Side-chain changes in a minibinder for a Staphylococcus sigma factor

The starting design was an 83-residue minibinder with three helices, directed at a Sigma-70 family RNA polymerase sigma factor from Staphylococcus.

Target sequence: MRYDKATVKEFILNYHKTINSSDAYNEDIDIDDFFNVNDQAETHDIDNNIEESIFYNELEAVVERVATEKEHNLFLLLCNGVSFEKAGSIFGVKEARAKQMLNKLLDKLELV

Starting binder: DSFAEELIAEMASGKASPEPLDYLKILLAVFGKRYRRLAAQFRRRERRGEASRRDPERLRRLKRILERLMEIYRRIKRELRRQ

Folding the sequences together gives this model.
Amino acid sequence: MRYDKATVKEFILNYHKTINSSDAYNEDIDIDDFFNVNDQAETHDIDNNIEESIFYNELEAVVERVATEKEHNLFLLLCNGVSFEKAGSIFGVKEARAKQMLNKLLDKLELV
Amino acid sequence: DSFAEELIAEMASGKASPEPLDYLKILLAVFGKRYRRLAAQFRRRERRGEASRRDPERLRRLKRILERLMEIYRRIKRELRRQ
């Protein structure tokens, strides 16, 4: 199972575009009622693109196994449309370092 | 949960600004979506008889992170209202 760096990078940076606008980096969820959603019978694993959703789930599982916690969280942020600049701010680092972190993650994924 | 603890420490450093709330809202939305995706995957695997022992552990860990982020969000929100 091989993950080409260029292919995976493009997927990570563009996956948010394939999700419904309601699912990409989205603040419509009422944060104060967040855990009530956990108990509902209907969970919205709402993916309109089944092939990309399958690849995403496989990739995310690998990332969780091989990446540092910061790299894994960066992956999640980028896949949800958070910019490198904003992701960097969340981690307390500059945009350039956030890009370097992604590159290190991509190196790890290529070796899988 | 070292990521959550590091983030908590940075945001709890006594800053009374709206910037940490924006970051917390982003993190809650992203991790909340991940929690829902994992929960749905786990239920589907259970129905197929393919459940993993790691599934409940992953969900518990993510739930703890979300609970801590929500607590900080509510605390900072209260502090900003008092100013």

Helix 2 supplied most of the interface, laying binder L27, V30 and F31 against a patch that included target L76, L77 and I90, while binder R34 paired with target E60 and E64. Helix 3 covered target I31, F34 and F35, and helix 1 reached target E69 and F91. All structures, and every gain, loss or tie, were computed rather than measured. Each variant was compared with the parent sequence, meaning the best design up to that point.

1. Y35G removed a helix 2 tyrosine that had no steady target contact. The sequence containing it was predicted to bind far more loosely and was dropped. It could not be placed reliably on the target. Lost contacts did not explain this; glycine may have loosened the helix or removed a ring that supported the fold.

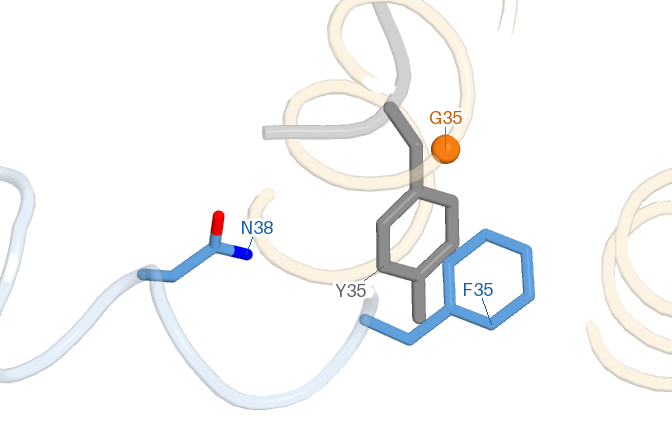
Binder Y35G near target F35 and N38, with the old side chain gray, the new one orange and target residues blue. In every panel, a dashed line is a polar contact in that particular model; some don't hold up in repeat predictions, and the text doesn't count them.

2. L28I changed a helix 2 leucine that rested on target I31. Against the parent sequence, this variant won on predicted affinity and was carried forward. The isoleucine met target Y25 and F34, while binder K25 gained contact with target Y25 and binder Y35 with target F35. Branching nearer the backbone may have seated the helix better.

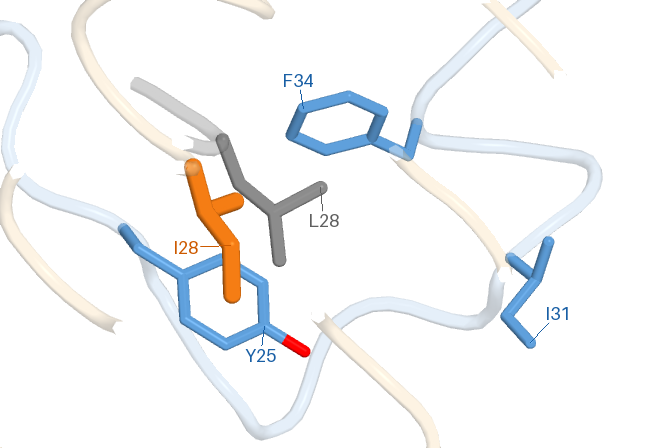
Binder L28I with target Y25, I31 and F34.

3. V30A and F31M altered adjacent helix 2 residues: the valine had touched target L76, L77 and N80, and the phenylalanine target N73 and L76. This binder was expected to bind far less avidly than its parent and was discarded. Its position on the target became uncertain. A smaller side chain beside a more flexible one probably filled the hydrophobic patch poorly, though their effects were not separated.

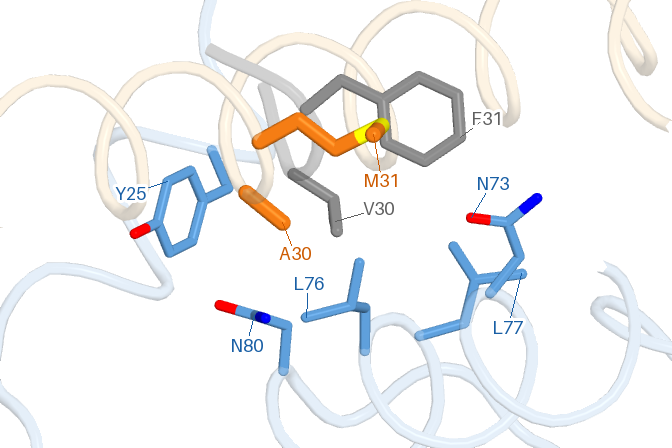
Binder V30A and F31M with target Y25, N73, L76, L77 and N80.

4. K25Q replaced a helix 2 lysine lying against target Y25, and E67R a helix 3 glutamate against target F35. The sequence containing both was predicted to bind more tightly and became the parent. Binder Q25 added a hydrogen bond to the target Y25 backbone. Binder R67 lay along target I31 and F35 and formed a salt bridge with target D32. Reversing the charge plausibly suited this acidic stretch, but either change could have helped.

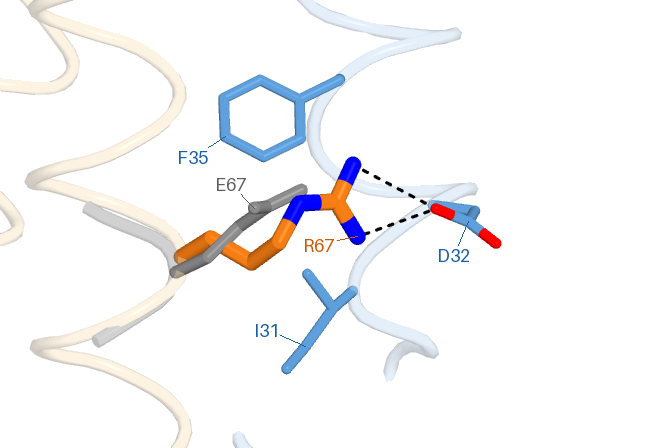
Binder E67R with target I31, D32 and F35.

5. Y35F removed the hydroxyl from binder Y35, which by now touched target F35, N38 and D39 and hydrogen-bonded to the last. The variant roughly tied on predicted affinity, so the parent stayed. The ring still met target F35, but the bond to target D39 disappeared. Together with the glycine variant, this suggested that the ring mattered more than its hydroxyl.

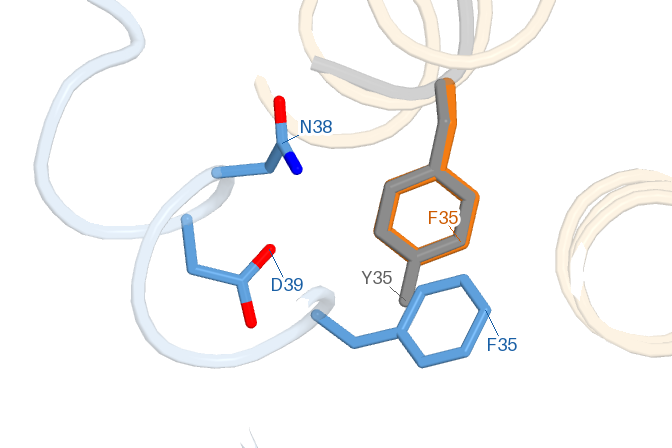
Binder Y35F with target F35, N38 and D39.

6. S2H changed a loop serine that grazed target E69, and K33H a helix 2 lysine hydrogen-bonded to target S22, N80 and the N20 backbone. The expected binding was far weaker, and neither change was kept. Binder H2 still only grazed target E69, while binder H33 lost those bonds and just brushed target Y56. Histidine was probably too short to replace lysine, although S2H may also have contributed.

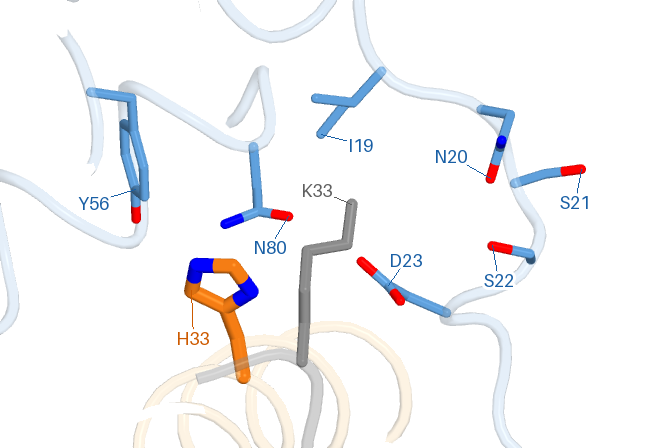
Binder K33H with target I19, N20, S21, S22, D23, Y56 and N80.

7. R58T replaced a helix 3 arginine that formed a salt bridge with target E64. The sequence containing it was predicted to bind much more loosely and was set aside. No dependable bound arrangement emerged. Threonine lacks both the charge and the reach of arginine, suggesting that this ion pair helped anchor the binder.

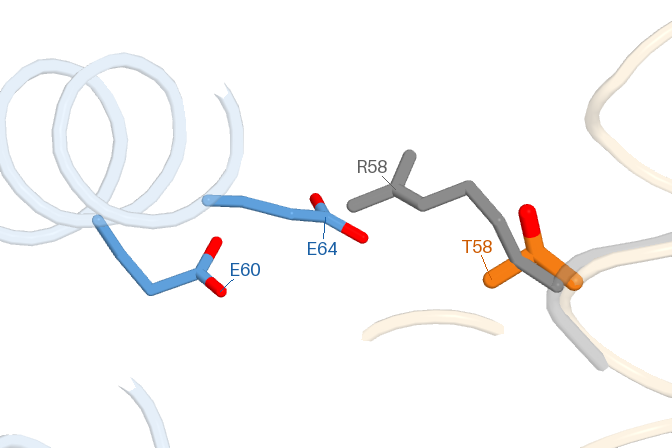
Binder R58T, laid onto the earlier design's pose, with target E60 and E64.

8. Q41L changed a helix 2 glutamine hydrogen-bonded to target N57, and K77Q a helix 3 lysine salt-bridged to target E27. Predicted affinity came out about level, leaving the parent in place. Binder L41 rested against target N57 and binder Q77 hydrogen-bonded to target E27, which also lost its salt bridge with binder R81. These polar contacts seemed replaceable, unless opposing effects cancelled.

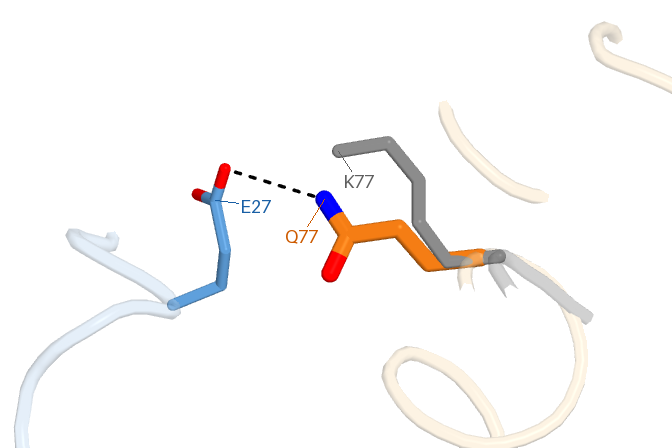
Binder K77Q with target E27.

9. R34F and R43N replaced helix 2 arginines. The first had paired with target E60 and E64 and leaned on target L76; the second had hydrogen-bonded to the backbone of target D39 and A41. This binder was expected to bind far less avidly and was dropped. It had no convincing placement. A neutral ring beside target carboxylates was the likelier cause, since binder R43 had lost its bonds in variant 5 at little cost.

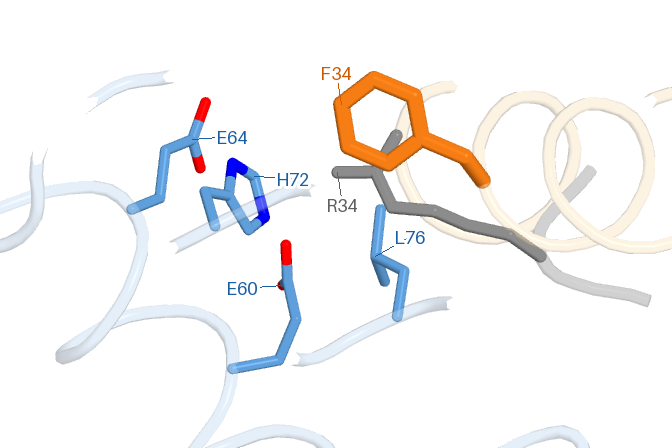
Binder R34F with target E60, E64, H72 and L76.

10. A40G removed a helix 2 methyl group that scarcely reached target A41. The sequence containing it was predicted to bind about as tightly as before, and the parent was retained. The glycine merely brushed target E42. This peripheral position apparently contributed little and tolerated glycine, unlike binder position 35.

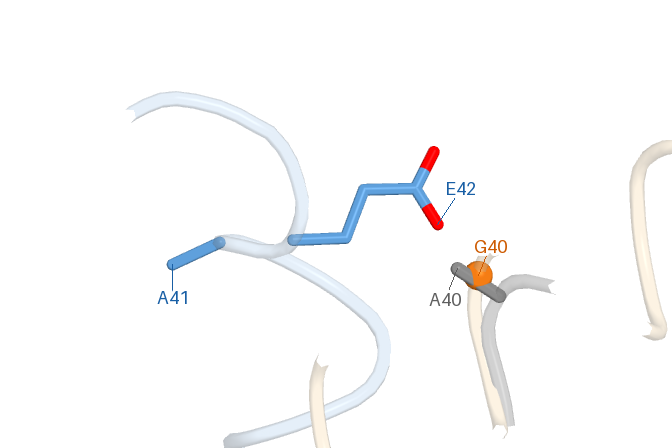
Binder A40G with target A41 and E42.

11. E10R changed a helix 1 glutamate without steady target contact, and Y23S a helix 2 tyrosine lying across target K86, S89 and I90. Against the parent sequence, the variant won on predicted affinity, and both changes were carried forward. Binder R10 hydrogen-bonded to the target I90 backbone, and binder S23 to target K86. Polar bonds may have suited this edge better than a bulky ring, but neither change was tested alone.

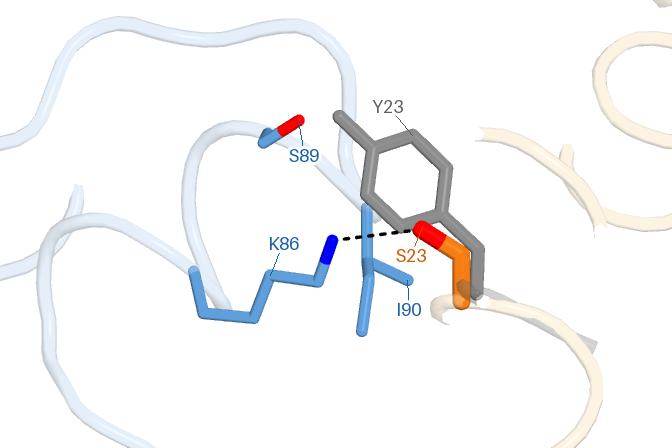
Binder Y23S with target K86, S89 and I90.

12. I26P replaced a helix 2 isoleucine nestled against target K86 and I90, and E71A a helix 3 glutamate that skimmed target I31. Binding was expected to be far weaker, and the pair was discarded. The proline made only glancing contact with target V82, K86 and I90, the alanine made no steady contact, and binder D22 lost its salt bridge to target K86. Proline, which cannot donate a backbone hydrogen bond, probably distorted the helix.

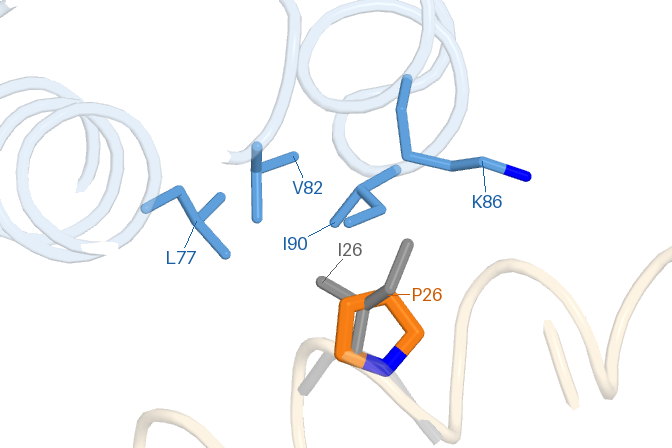
Binder I26P with target L77, V82, K86 and I90.

13. K33R changed the helix 2 lysine that hydrogen-bonded to target S22 and N80. The sequence containing it was predicted to bind with essentially unchanged tightness and was not adopted. Arginine kept those bonds, added one to the target N20 backbone and touched target I19 and I46. A long, positive hydrogen-bond donor seemed sufficient here, with extra contacts bringing no evident benefit.

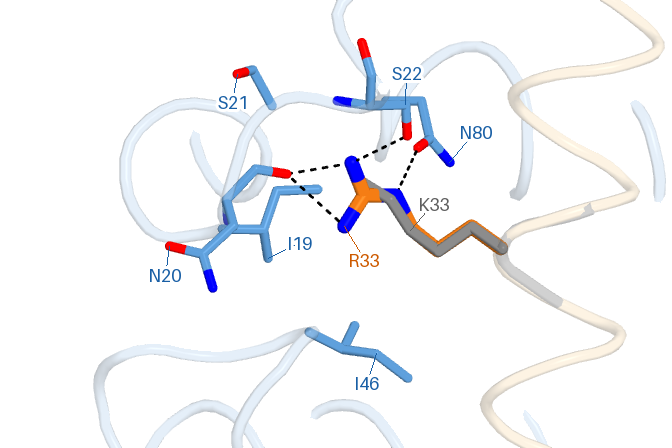
Binder K33R with target I19, N20, S21, S22, I46 and N80.

14. F31H replaced the helix 2 phenylalanine resting on target N73 and L76. The variant lost on predicted affinity, so the parent stood. Histidine hydrogen-bonded to target N73 but gave up target L76, and binder V30 lost touch with target L77. The new bond apparently did not repay the lost hydrophobic packing, in keeping with variant 3.

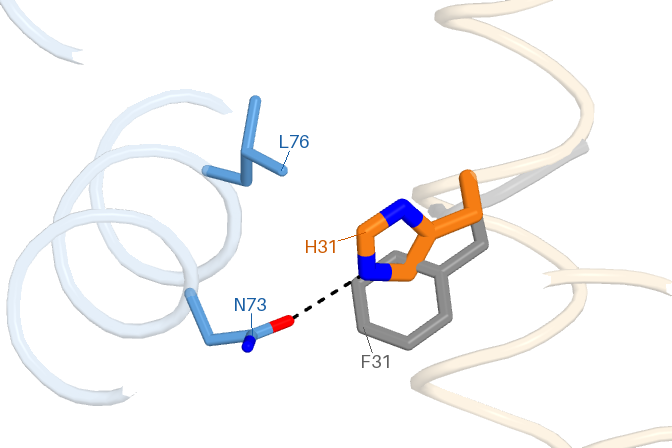
Binder F31H with target N73 and L76.

15. R10L removed the helix 1 arginine bonded to the target I90 backbone. R74S removed a helix 3 arginine that hydrogen-bonded to target Y25 and the backbone of target E27 and I29. This binder was expected to bind less avidly, and both arginines were retained. Neither replacement held a steady target contact. The lost hydrogen bonds were a likely cause, though each site's share remained unknown.

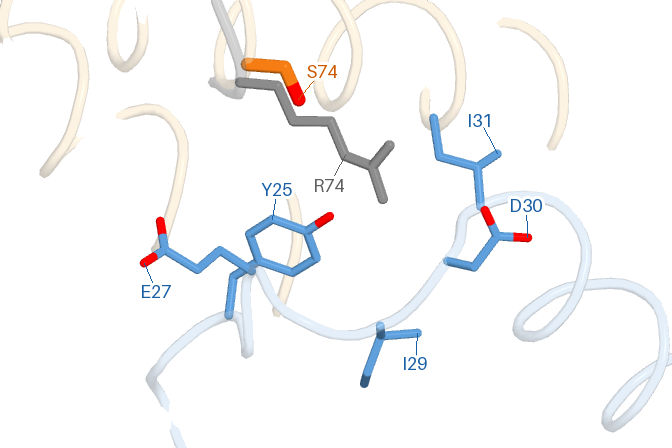
Binder R74S with target Y25, E27, I29, D30 and I31.

16. F3Q changed a helix 1 phenylalanine touching target E69, K70, N73 and F91, and R36E a helix 2 arginine that bonded to target N38 and touched target A41. Predicted binding was about equally tight, and the parent stayed. Binder Q3 kept the backbone hydrogen bond to target E69 and every neighbor except target N73, while binder E36 touched target N38 without bonding. Neither original side chain appeared essential.

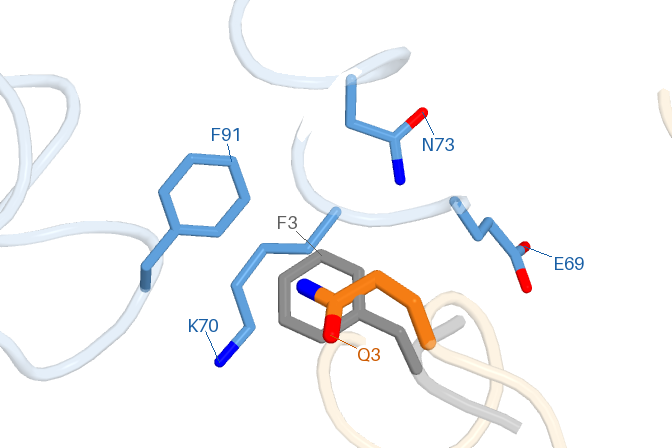
Binder F3Q with target E69, K70, N73 and F91.

17. Q25W replaced the helix 2 glutamine that touched target A24 and Y25 and bonded to the latter's backbone; K63V shortened a helix 3 lysine beside target F35. The variant lost heavily on predicted affinity and was dropped. Binder V63 still met target F35, but the tryptophan lay against target N26 and E27, and binder I28 lost target Y25. The bulky ring may have disturbed this target loop, although valine could also have strained its helix.

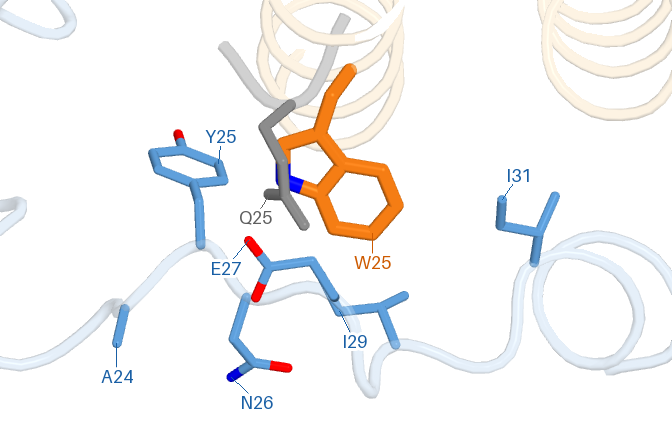
Binder Q25W with target A24, Y25, N26, E27, I29 and I31.

The best design overall was variant 11, carrying E10R, Y23S, K25Q, L28I and E67R. Its interface was modelled with confidence, and it was predicted to bind far more tightly than the starting design.

Final binder: DSFAEELIARMASGKASPEPLDSLQILIAVFGKRYRRLAAQFRRRERRGEASRRDPERLRRLKRILRRLMEIYRRIKRELRRQ

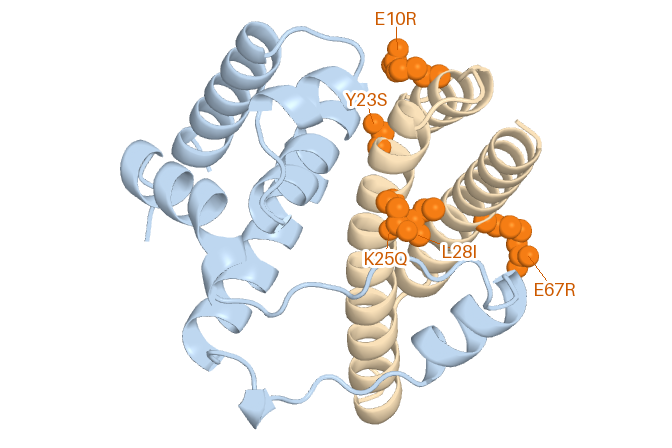
The final complex, with the target pale blue, the binder pale orange and side chains differing from the start as orange spheres.

The predictions favored a hydrophobic center on helix 2: binder I26, V30 and F31 against target I90, L77 and L76, isoleucine at binder position 28 beside target Y25, and an aromatic ring at binder position 35 beside target F35. Around it they favored long, positive side chains, notably binder R34 and R58 facing target E60 and E64, and lysine or arginine at binder position 33 for target S22 and N80. Evidence from paired changes also supported binder R67 near target D32, and hydrogen bonds from binder R10, S23, Q25 and R74.

Binder positions 3, 36, 40, 41 and 77 appeared tolerant. The predictions argued against glycine at binder position 35, a polar ring at 31 and loss of the arginine at 58. Less directly, they also disfavored proline at 26, tryptophan at 25, and short or uncharged side chains at 33 and 34.